# Reading a minibinder interface on a fish ubiquitinyl hydrolase

The target is ubiquitinyl hydrolase 1 from teleost fish, possibly just one domain of it: MDESGLVSLKEATSAQVLEEPEATKCQDICHQFGFIRRVKGDGNCFYRAFCFRLVETLVHNESAMKRIKDKLLRSHEELLKAGFDENEFKDLLSTFLRVLDQLEADDREETLLGFFNDQATSDSMVKYLRLLTSAHLQNHADFFQHFVEAPSLKAYCTQEVEAMAMECDHVEILALSETLDISVCIISMDGSNSHPVYHTIPEGSQPSLYLLYKTSHYDILYKCREH

The starting design is an 80-residue minibinder: ETEQERKKRKLAKLERLMAKLEVAEPQLQARLARLRERAGEDAGSEELRREAEAFAESTPRFLAFMQGLRDFYENIKKSV

Structure prediction before any mutation:
């Protein structure tokens, strides 16, 4: 029984693990991706999957860690510009930076999993990413207003982005990707095609993260790069 | 809510968004064309030139993201 609840251990990819009856799709996935990590389907799964995998890539990359810490620090001003009160986000930002600092000092996988399986810490980091996404949408409303259907972009952000457990759409993925300068590839298992469909966000970029999409759910895929 | 109901709700949301974007796309391209024409007619206007350049820079990004959404919609539509 998976006692973690939020983010699992890695598992080797296989037909059984992927639960995909179409053999050609499974073969394509298993050929390109050696491992999968599951994320709880509680409506936050994109943000939690994105956050976990991002942080995981930073732990052994000092320059990327510095770059992301700098972006998080500068995001303070982006949140203020979008109209957030500092009391809404300062503790969330502080928690995020503390987790990164502690992982620099203790880079074991069990430490990383410990943070992301602690409900309060994990949800705090998810909430911060939701606020960053909201701020980016609102600070670039001329572009993003076209891609939401709501009485206003602010109403959309309050109800669909900032609220916990609300499922993300591609507009949130683009906004978060742009805010952190992190490219994502979504591998979709949905559809009747014999092969999975790839969506890289932003279009034409080189993805740093790979997420498996199936029926409004996201899990983490690990590319077979080292062999 | 069942998995099937969730898929149908997401598909309905995407369908409405695609309808909105299909109206917006030609309007954006028409606006860009008019801005370029006005900037050419009033060559001395720095404000018009700057506006046309900013709009021209954002249009390919809009169209690329719109196309990505269209591709995703068509894929989901096949799964229902």
């Amino acid at each position: 029984m998976d006692e973690s609840g939020l983010v699992s251990l890695k598992e080797a990819t296989s037909a059984q693990v992927l639960e995909e009856p179409e053999a050609t799709k499974c073969q394509d996935i298993c050929h390109q991706f050696g491992f999968i990590r599951r994320v709880k389907g509680d409506g936050n799964c994109f943000y939690r999957a994105f956050c976990f995998r991002l942080v995981e890539t930073l732990v052994h990359n000092e320059s990327a860690m510095k770059r992301i810490k700098d972006k998080l620090l500068r995001s303070h001003e982006e949140l203020l510009k979008a109209g957030f009160d500092e009391n809404e986000f300062k503790d969330l930002l502080s928690t995020f930076l503390r987790v990164l600092d502690q992982l620099e000092a203790d880079d074991r996988e069990e430490t990383l999993l410990g943070f992301f399986n602690d409900q309060a810490t994990s949800d705090s980091m998810v909430k911060y990413l939701r606020l960053l996404t909201s701020a980016h949408l609102q600070n670039h409303a001329d572009f993003f207003q076209h891609f939401v259907e709501a009485p206003s972009l602010k109403a959309y952000c309050t109800q669909e982005v900032e609220a916990m457990a609300m499922e993300c759409d591609h507009v949130e993925i683009l906004a978060l990707s742009e805010t952190l300068d992190i490219s994502v590839c979504i591998i979709s298992m949905d559809g009747s095609n014999s092969h999975p469909v790839y969506h890289t966000i932003p279009e034409g970029s080189q993805p740093s993260l790979y997420l498996l999409y199936k029926t409004s759910h996201y899990d983490i895929l690990y590319k077979c790069r080292e062999h | 809510e069942t998995e099937q109901e969730r898929k149908k709700r997401k598909l309905a949301k995407l369908e409405r968004l695609m309808a909105k974007l299909e109206v917006a796309e030609p309007q954006l391209q028409a606006r860009l064309a008019r801005l370029r024409e006005r900037a050419g007619e009033d060559a001395g206007s720095e404000e018009l030139r700057r506006e046309a350049e900013a709009f021209a820079e954002s249009t390919p990004r809009f169209l690329a993201f719109m196309q990505g959404l269209r591709d995703f919609y068509e894929n989901i539509k096949k799964s229902v």

The site combines a hydrophobic, partly aromatic patch (target Phe143, His146, Phe147, His170, Val171 and Leu174) with strand residues Ser188, Val197, His199 and Tyr213. Acidic residues, including Glu149, Asp169 and Glu178, lie around it. The binder meets this surface with two helices.

Every structure and binding effect here comes from computation, not measurement. Each trial changes the parent, meaning the best design so far.

## Trial 1: E3Y, R6N, F72G, S79A

This variant ranks far worse, and the parent stays. It has no reliable pose, so only the old contacts can guide us. On helix 1, Glu3 hydrogen-bonds to target Thr215 and Arg6 grazes the surface. On helix 2, Ser79 touches target Gly191, while Phe72 packs against His170, His199 and Tyr213. Removing that ring is a plausible cause, though the changes cannot be separated.

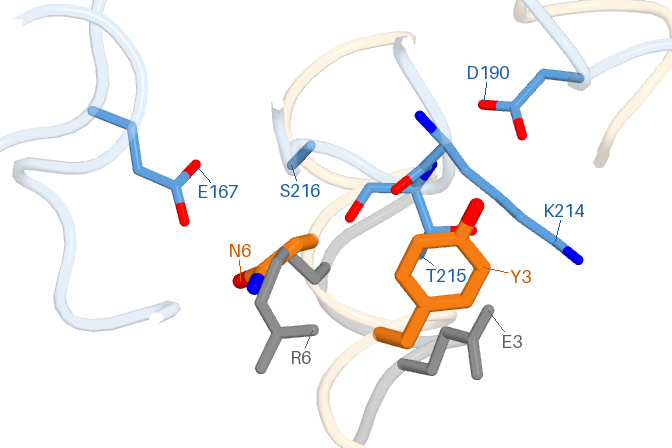
E3Y and R6N near target Glu167, Thr215 and Ser216, with the variant laid onto the parent's pose (old side chains gray, new ones orange, target residues blue). Each close-up shows one of several predicted models, with close polar atoms joined by dashes; the discussion ignores those that don't recur across predictions.

## Trial 2: K10Y, L21I

These helix 1 changes are predicted to weaken binding greatly and are dropped. Tyr10 hydrogen-bonds to target Asp169, but lacks the charge that gave Lys10 a salt bridge there. Ile21, branched closer to the backbone than leucine, keeps target Phe147 and loses His146. Binder Ser79 also leaves Gly191.

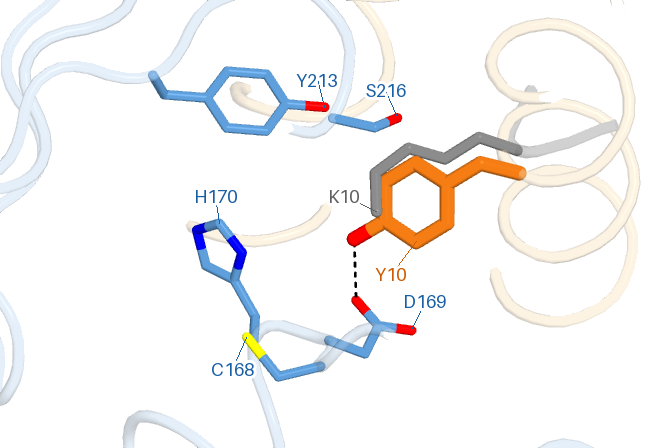
K10Y beside target Asp169 and His170.

## Trial 3: E3H, K20S, F65H, D71W

The result is a much poorer predicted binder, so the parent stands. Binder Phe65 nestles among target Phe147, His170, Val171 and Leu174; the smaller, more polar histidine reaches only Phe147 and Leu174. Ser20 is too short to replace Lys20, which lies along target His146 and hydrogen-bonds to the backbone of Gln145 and Val148. His3 loses the hydrogen bond to Thr215. Trp71 gains packing on target Val197, Tyr198 and His199, without rescuing the set.

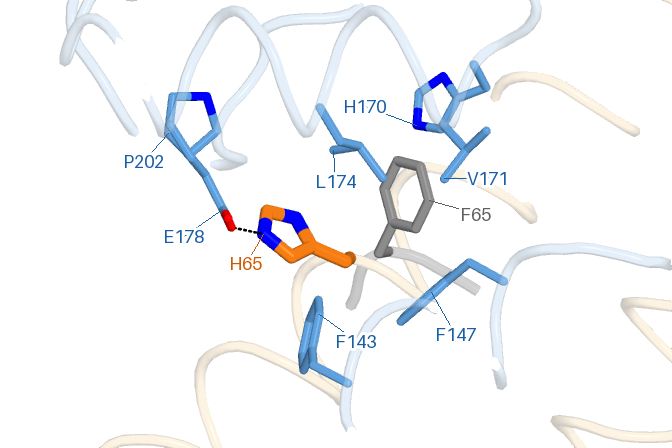
F65H among target Phe147, His170, Val171 and Leu174.

## Trial 4: K20D, F72E

The pair ranks far worse and is discarded. No trustworthy pose emerges, but chemistry suggests two problems. Asp20 cannot donate hydrogen bonds to the target backbone as lysine does, and Glu72 puts a charge where a ring lay against the target's aromatic side chains.

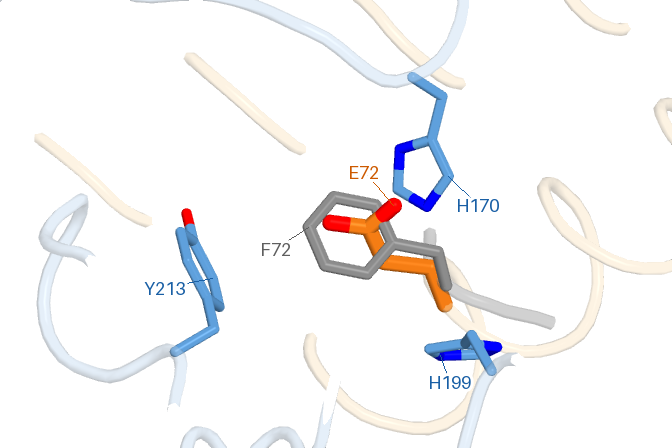
F72E with target His170, His199 and Tyr213.

## Trial 5: R16E, R61H, L69S, N75Q

Together these are predicted to be very harmful, and none is kept. Glu16 turns a salt bridge with target Glu149 into a meeting of like charges. His61 gives up both Phe143 and the salt bridge to Glu178. Ser69 barely reaches the target, whereas leucine packed on Phe147 and His170. Gln75 retains Val197 but loses asparagine's hydrogen bonds to Ser188 and the Asp190 backbone. The whole binder shifts, and different residues take over at target His146.

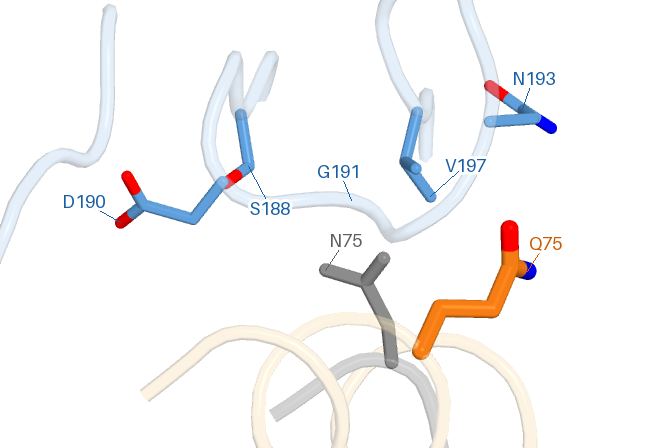
N75Q near target Ser188, Asp190 and Val197.

## Trial 6: L28V, F62V, L69M, N75D

This design is predicted to bind worse and is set aside. Binder Phe62 spans target Phe143, His146 and Phe147, while the small valine reaches only Phe143. Met69 keeps Phe147 but loses His170. Asp75 still hydrogen-bonds to Ser188, yet loses the bond to the Asp190 backbone, perhaps because it lacks asparagine's donor group. Val28 merely brushes His146.

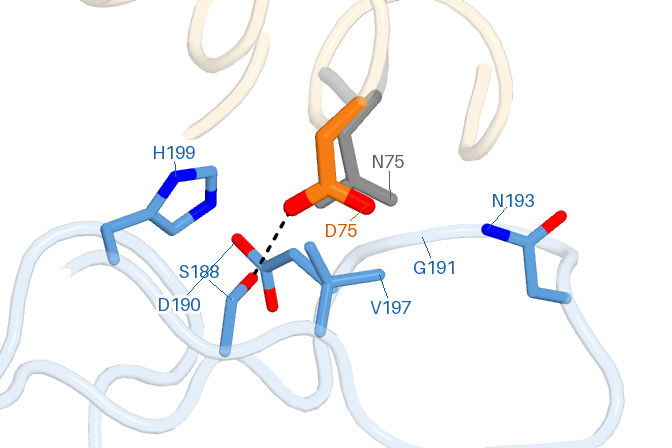
N75D near target Ser188, Asp190 and Val197.

## Trial 7: T59V, M66R

These helix 2 changes are predicted to be helpful, and the variant becomes the parent. The contacts do not explain why. Neither threonine nor valine at position 59 engages the target steadily, and Arg66 only skims target Phe147, as methionine did.

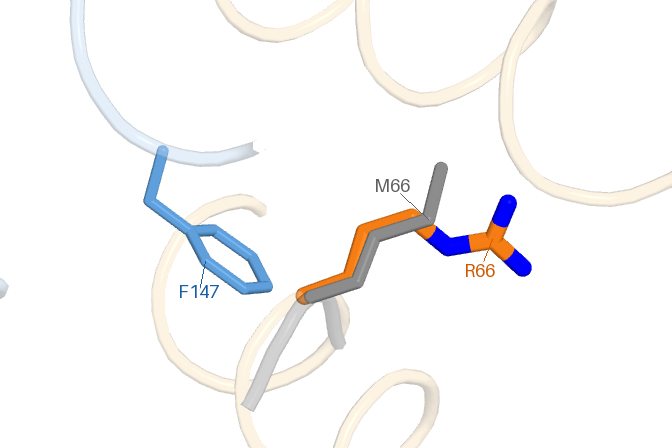
M66R beside target Phe147.

## Trial 8: L17W, N75W

The double tryptophan variant ranks far worse and goes no further. Both rings add packing: Trp17 extends from leucine's partner, target Phe147, to Glu149, Asp169 and Val171, while Trp75 lies across Ser188, Asp190, Asn193 and Val197. However, the parent's Asn75 hydrogen-bonds to Ser188, Asn193 and the Asp190 backbone, and those bonds vanish, as does the one from binder Glu3 to Thr215. Covering polar groups without pairing them may cost more than the packing returns.

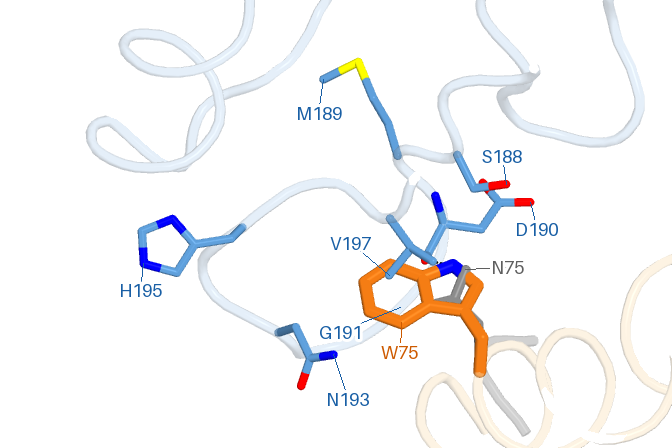
N75W against target Ser188, Asp190, Asn193 and Val197.

## Trial 9: A24L, R61E, F65Y, F72L

Binding is predicted to weaken sharply, leaving the parent in place. Without a dependable pose, any explanation is tentative. Glu61 would face target Glu178 with the same charge, Tyr65 would bring a hydroxyl into the hydrophobic patch, and Leu72 would lose the ring that meets His199 and Tyr213. Leu24 adds bulk where alanine just reaches target His146.

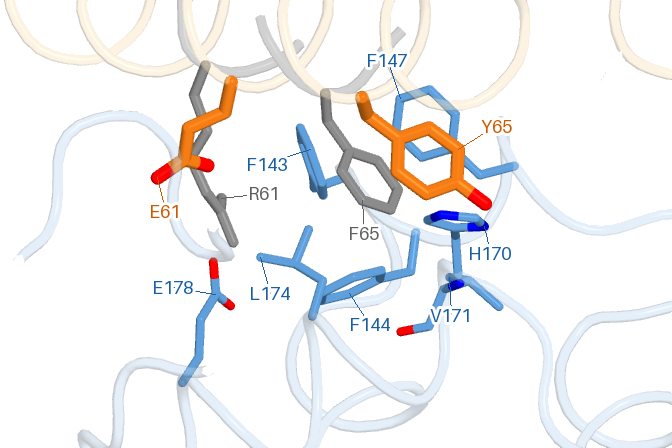
F65Y and R61E near target Phe143, Phe147, Leu174 and Glu178.

## Trial 10: R6K, R61K, A64I, L69I

This set gives a better predicted binder, and all four changes are carried forward. Lys6 packs on target Thr215, which arginine only grazed. Lys61 preserves the Phe143 contact and the Glu178 salt bridge. Ile64 offers more side chain than alanine to target Glu203, and Ile69 holds both Phe147 and His170. The fit may be snugger with the same chemistry, but no single change can take the credit.

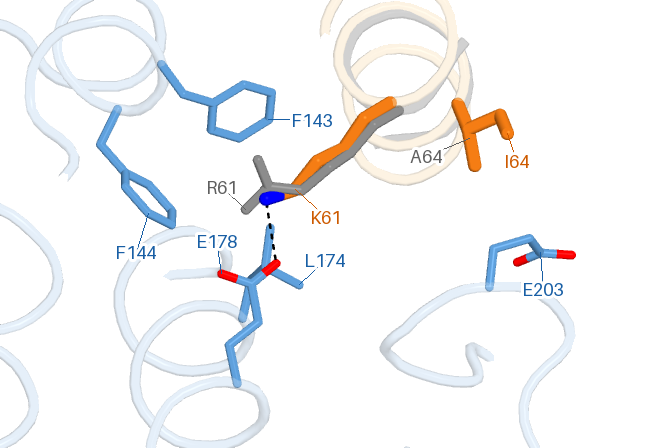
R61K and A64I near target Phe143, Glu178 and Glu203.

## Trial 11: K61R, K78G

The pair is predicted to be harmless but no improvement, so the parent is retained. Arg61, like lysine, packs on target Phe143 and pairs with Glu178, suggesting that either long, positive side chain serves. Position 78 only brushes the target loop around Ser192, with or without a side chain.

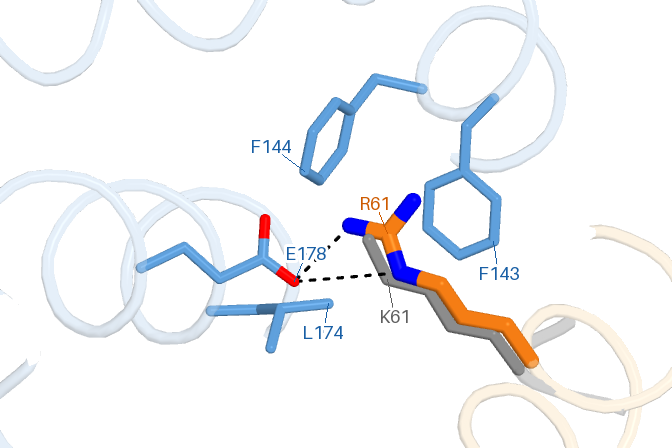
K61R with target Phe143 and Glu178.

## Trial 12: L21F, F72Y

This variant ranks worse and is not adopted. Phe21 keeps target Phe147 but loses His146, as isoleucine did. Tyr72 gains a hydrogen bond to target Tyr213 while losing His199, and nearby binder Asn75 loses its bond to Ser188. Even an added hydroxyl may disturb this corner, although L21F could equally be responsible.

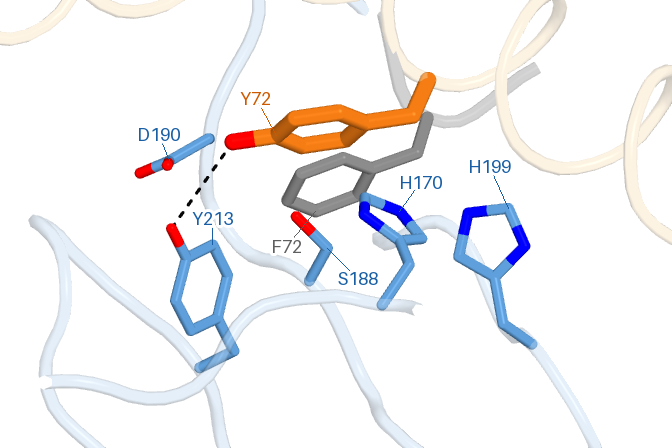
F72Y among target His170, Ser188, His199 and Tyr213.

## Trial 13: L28N, I69L, F72R, S79Y

The combination is predicted to bind much worse and is dropped. Arg72 forms a salt bridge with target Asp169 and a hydrogen bond with His170, but abandons His199 and Tyr213. Binder Lys10 loses its own bridge to Asp169, so the new one may simply replace it. Leu69 loses His170, Asn28 trades packing on His146 for a hydrogen bond, and Tyr79 touches Ser192 instead of Gly191.

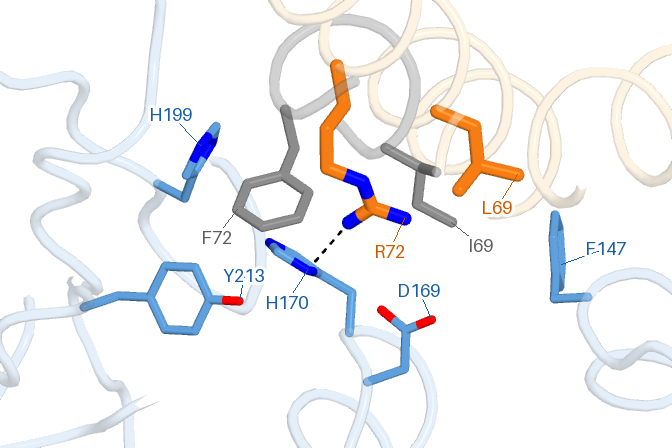
F72R and I69L near target Phe147, Asp169, His170, His199 and Tyr213.

## Trial 14: R31D, F62I

These changes are predicted to be harmful, and the parent remains. In this parent, Arg31 on helix 1 forms a salt bridge with target Asp142, which aspartate cannot do. Ile62 keeps His146 and Phe147 and also touches Phe143, but neighboring binder Lys61 loses both Phe143 and Glu178. The lost charge pairs may matter, even though binder Arg9 gains one with Glu167.

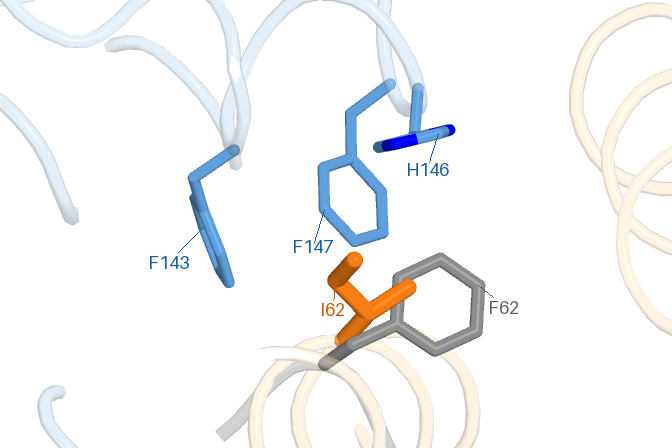
F62I against target Phe143, His146 and Phe147.

## Trial 15: R66L, N75Y

A far poorer predicted binder results, and neither change is kept. Leu66 skims target Phe147 much as arginine does. Tyr75 spreads over Ser188 through Gly191 and hydrogen-bonds to the backbone there, but loses asparagine's bonds to Asn193 and the Asp190 backbone. Binder Ile69 also leaves His170. The large ring may unsettle helix 2, or Arg66 may matter in a way its contacts do not show.

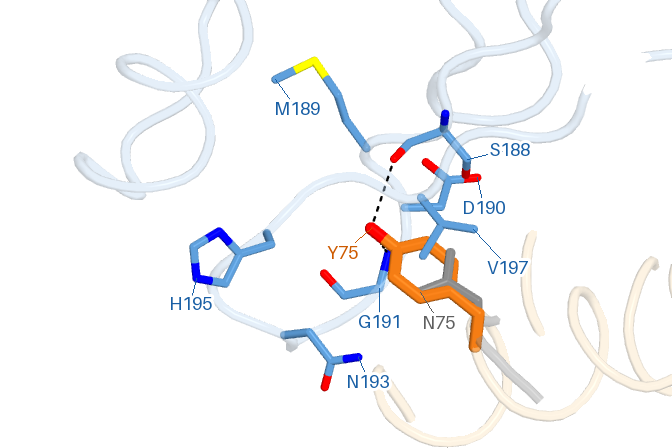
N75Y against target Ser188, Met189, Asp190, Gly191 and Val197.

## Trial 16: E3D, E57A

This variant ranks about the same, so the parent is kept. The shorter Asp3 still packs on target Thr215. It loses the hydrogen bond there but also avoids a close approach to the like-charged Asp190, and these effects may cancel. Position 57 has no lasting target contact either way.

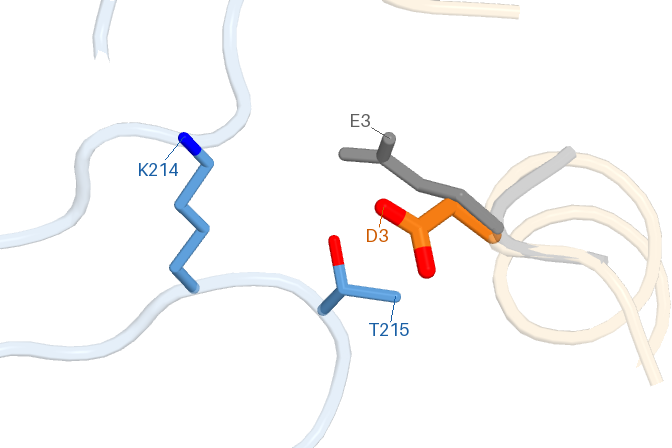
E3D beside target Lys214 and Thr215.

## The final design

The best design comes from trial 10: ETEQEKKKRKLAKLERLMAKLEVAEPQLQARLARLRERAGEDAGSEELRREAEAFAESVPKFLIFRQGIRDFYENIKKSV

It carries R6K, T59V, R61K, A64I, M66R and L69I. It ranks better than the start, and its interface is predicted with confidence.

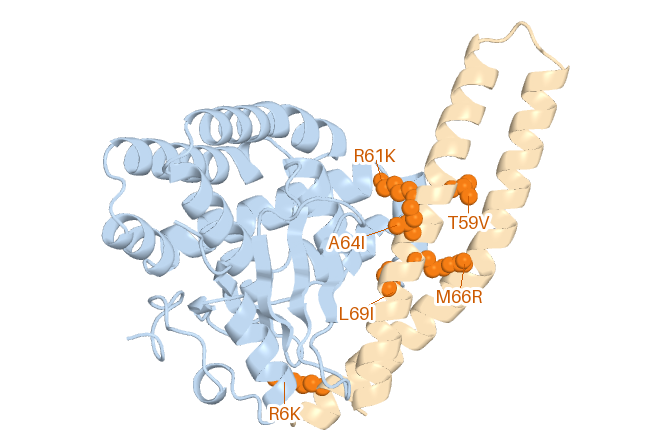
The final complex, with the target pale blue, the binder pale orange and side chains that differ from the start as orange spheres.

## What this target wants

Because changes always came in groups, these preferences are inferred from patterns.

The predictions favor a hydrophobic center: binder Phe62 and Phe65 on the patch around target Phe147, supported by Leu17, Leu21 and an aliphatic residue such as isoleucine at 69. They also favor Phe72 against target His170, His199 and Tyr213. Every variant that replaced one of these phenylalanines ranked worse.

At the polar loop around target Asp190, they favor the compact amide of binder Asn75. Variants with longer, acidic or aromatic residues there all fell behind.

Around the edge, they favor positive side chains facing the target's acids: Lys10 and Lys13 at Asp169, Arg16 at Glu149, Arg31 at Asp142, and lysine or arginine at 61 for Glu178. Lys20 supplies the reach to bond with the target backbone. Binder positions 57 and 78 appear tolerant.

The predictions argue against reversing those charges, making the center smaller or more polar, and adding large rings that gain contact at the expense of existing hydrogen bonds.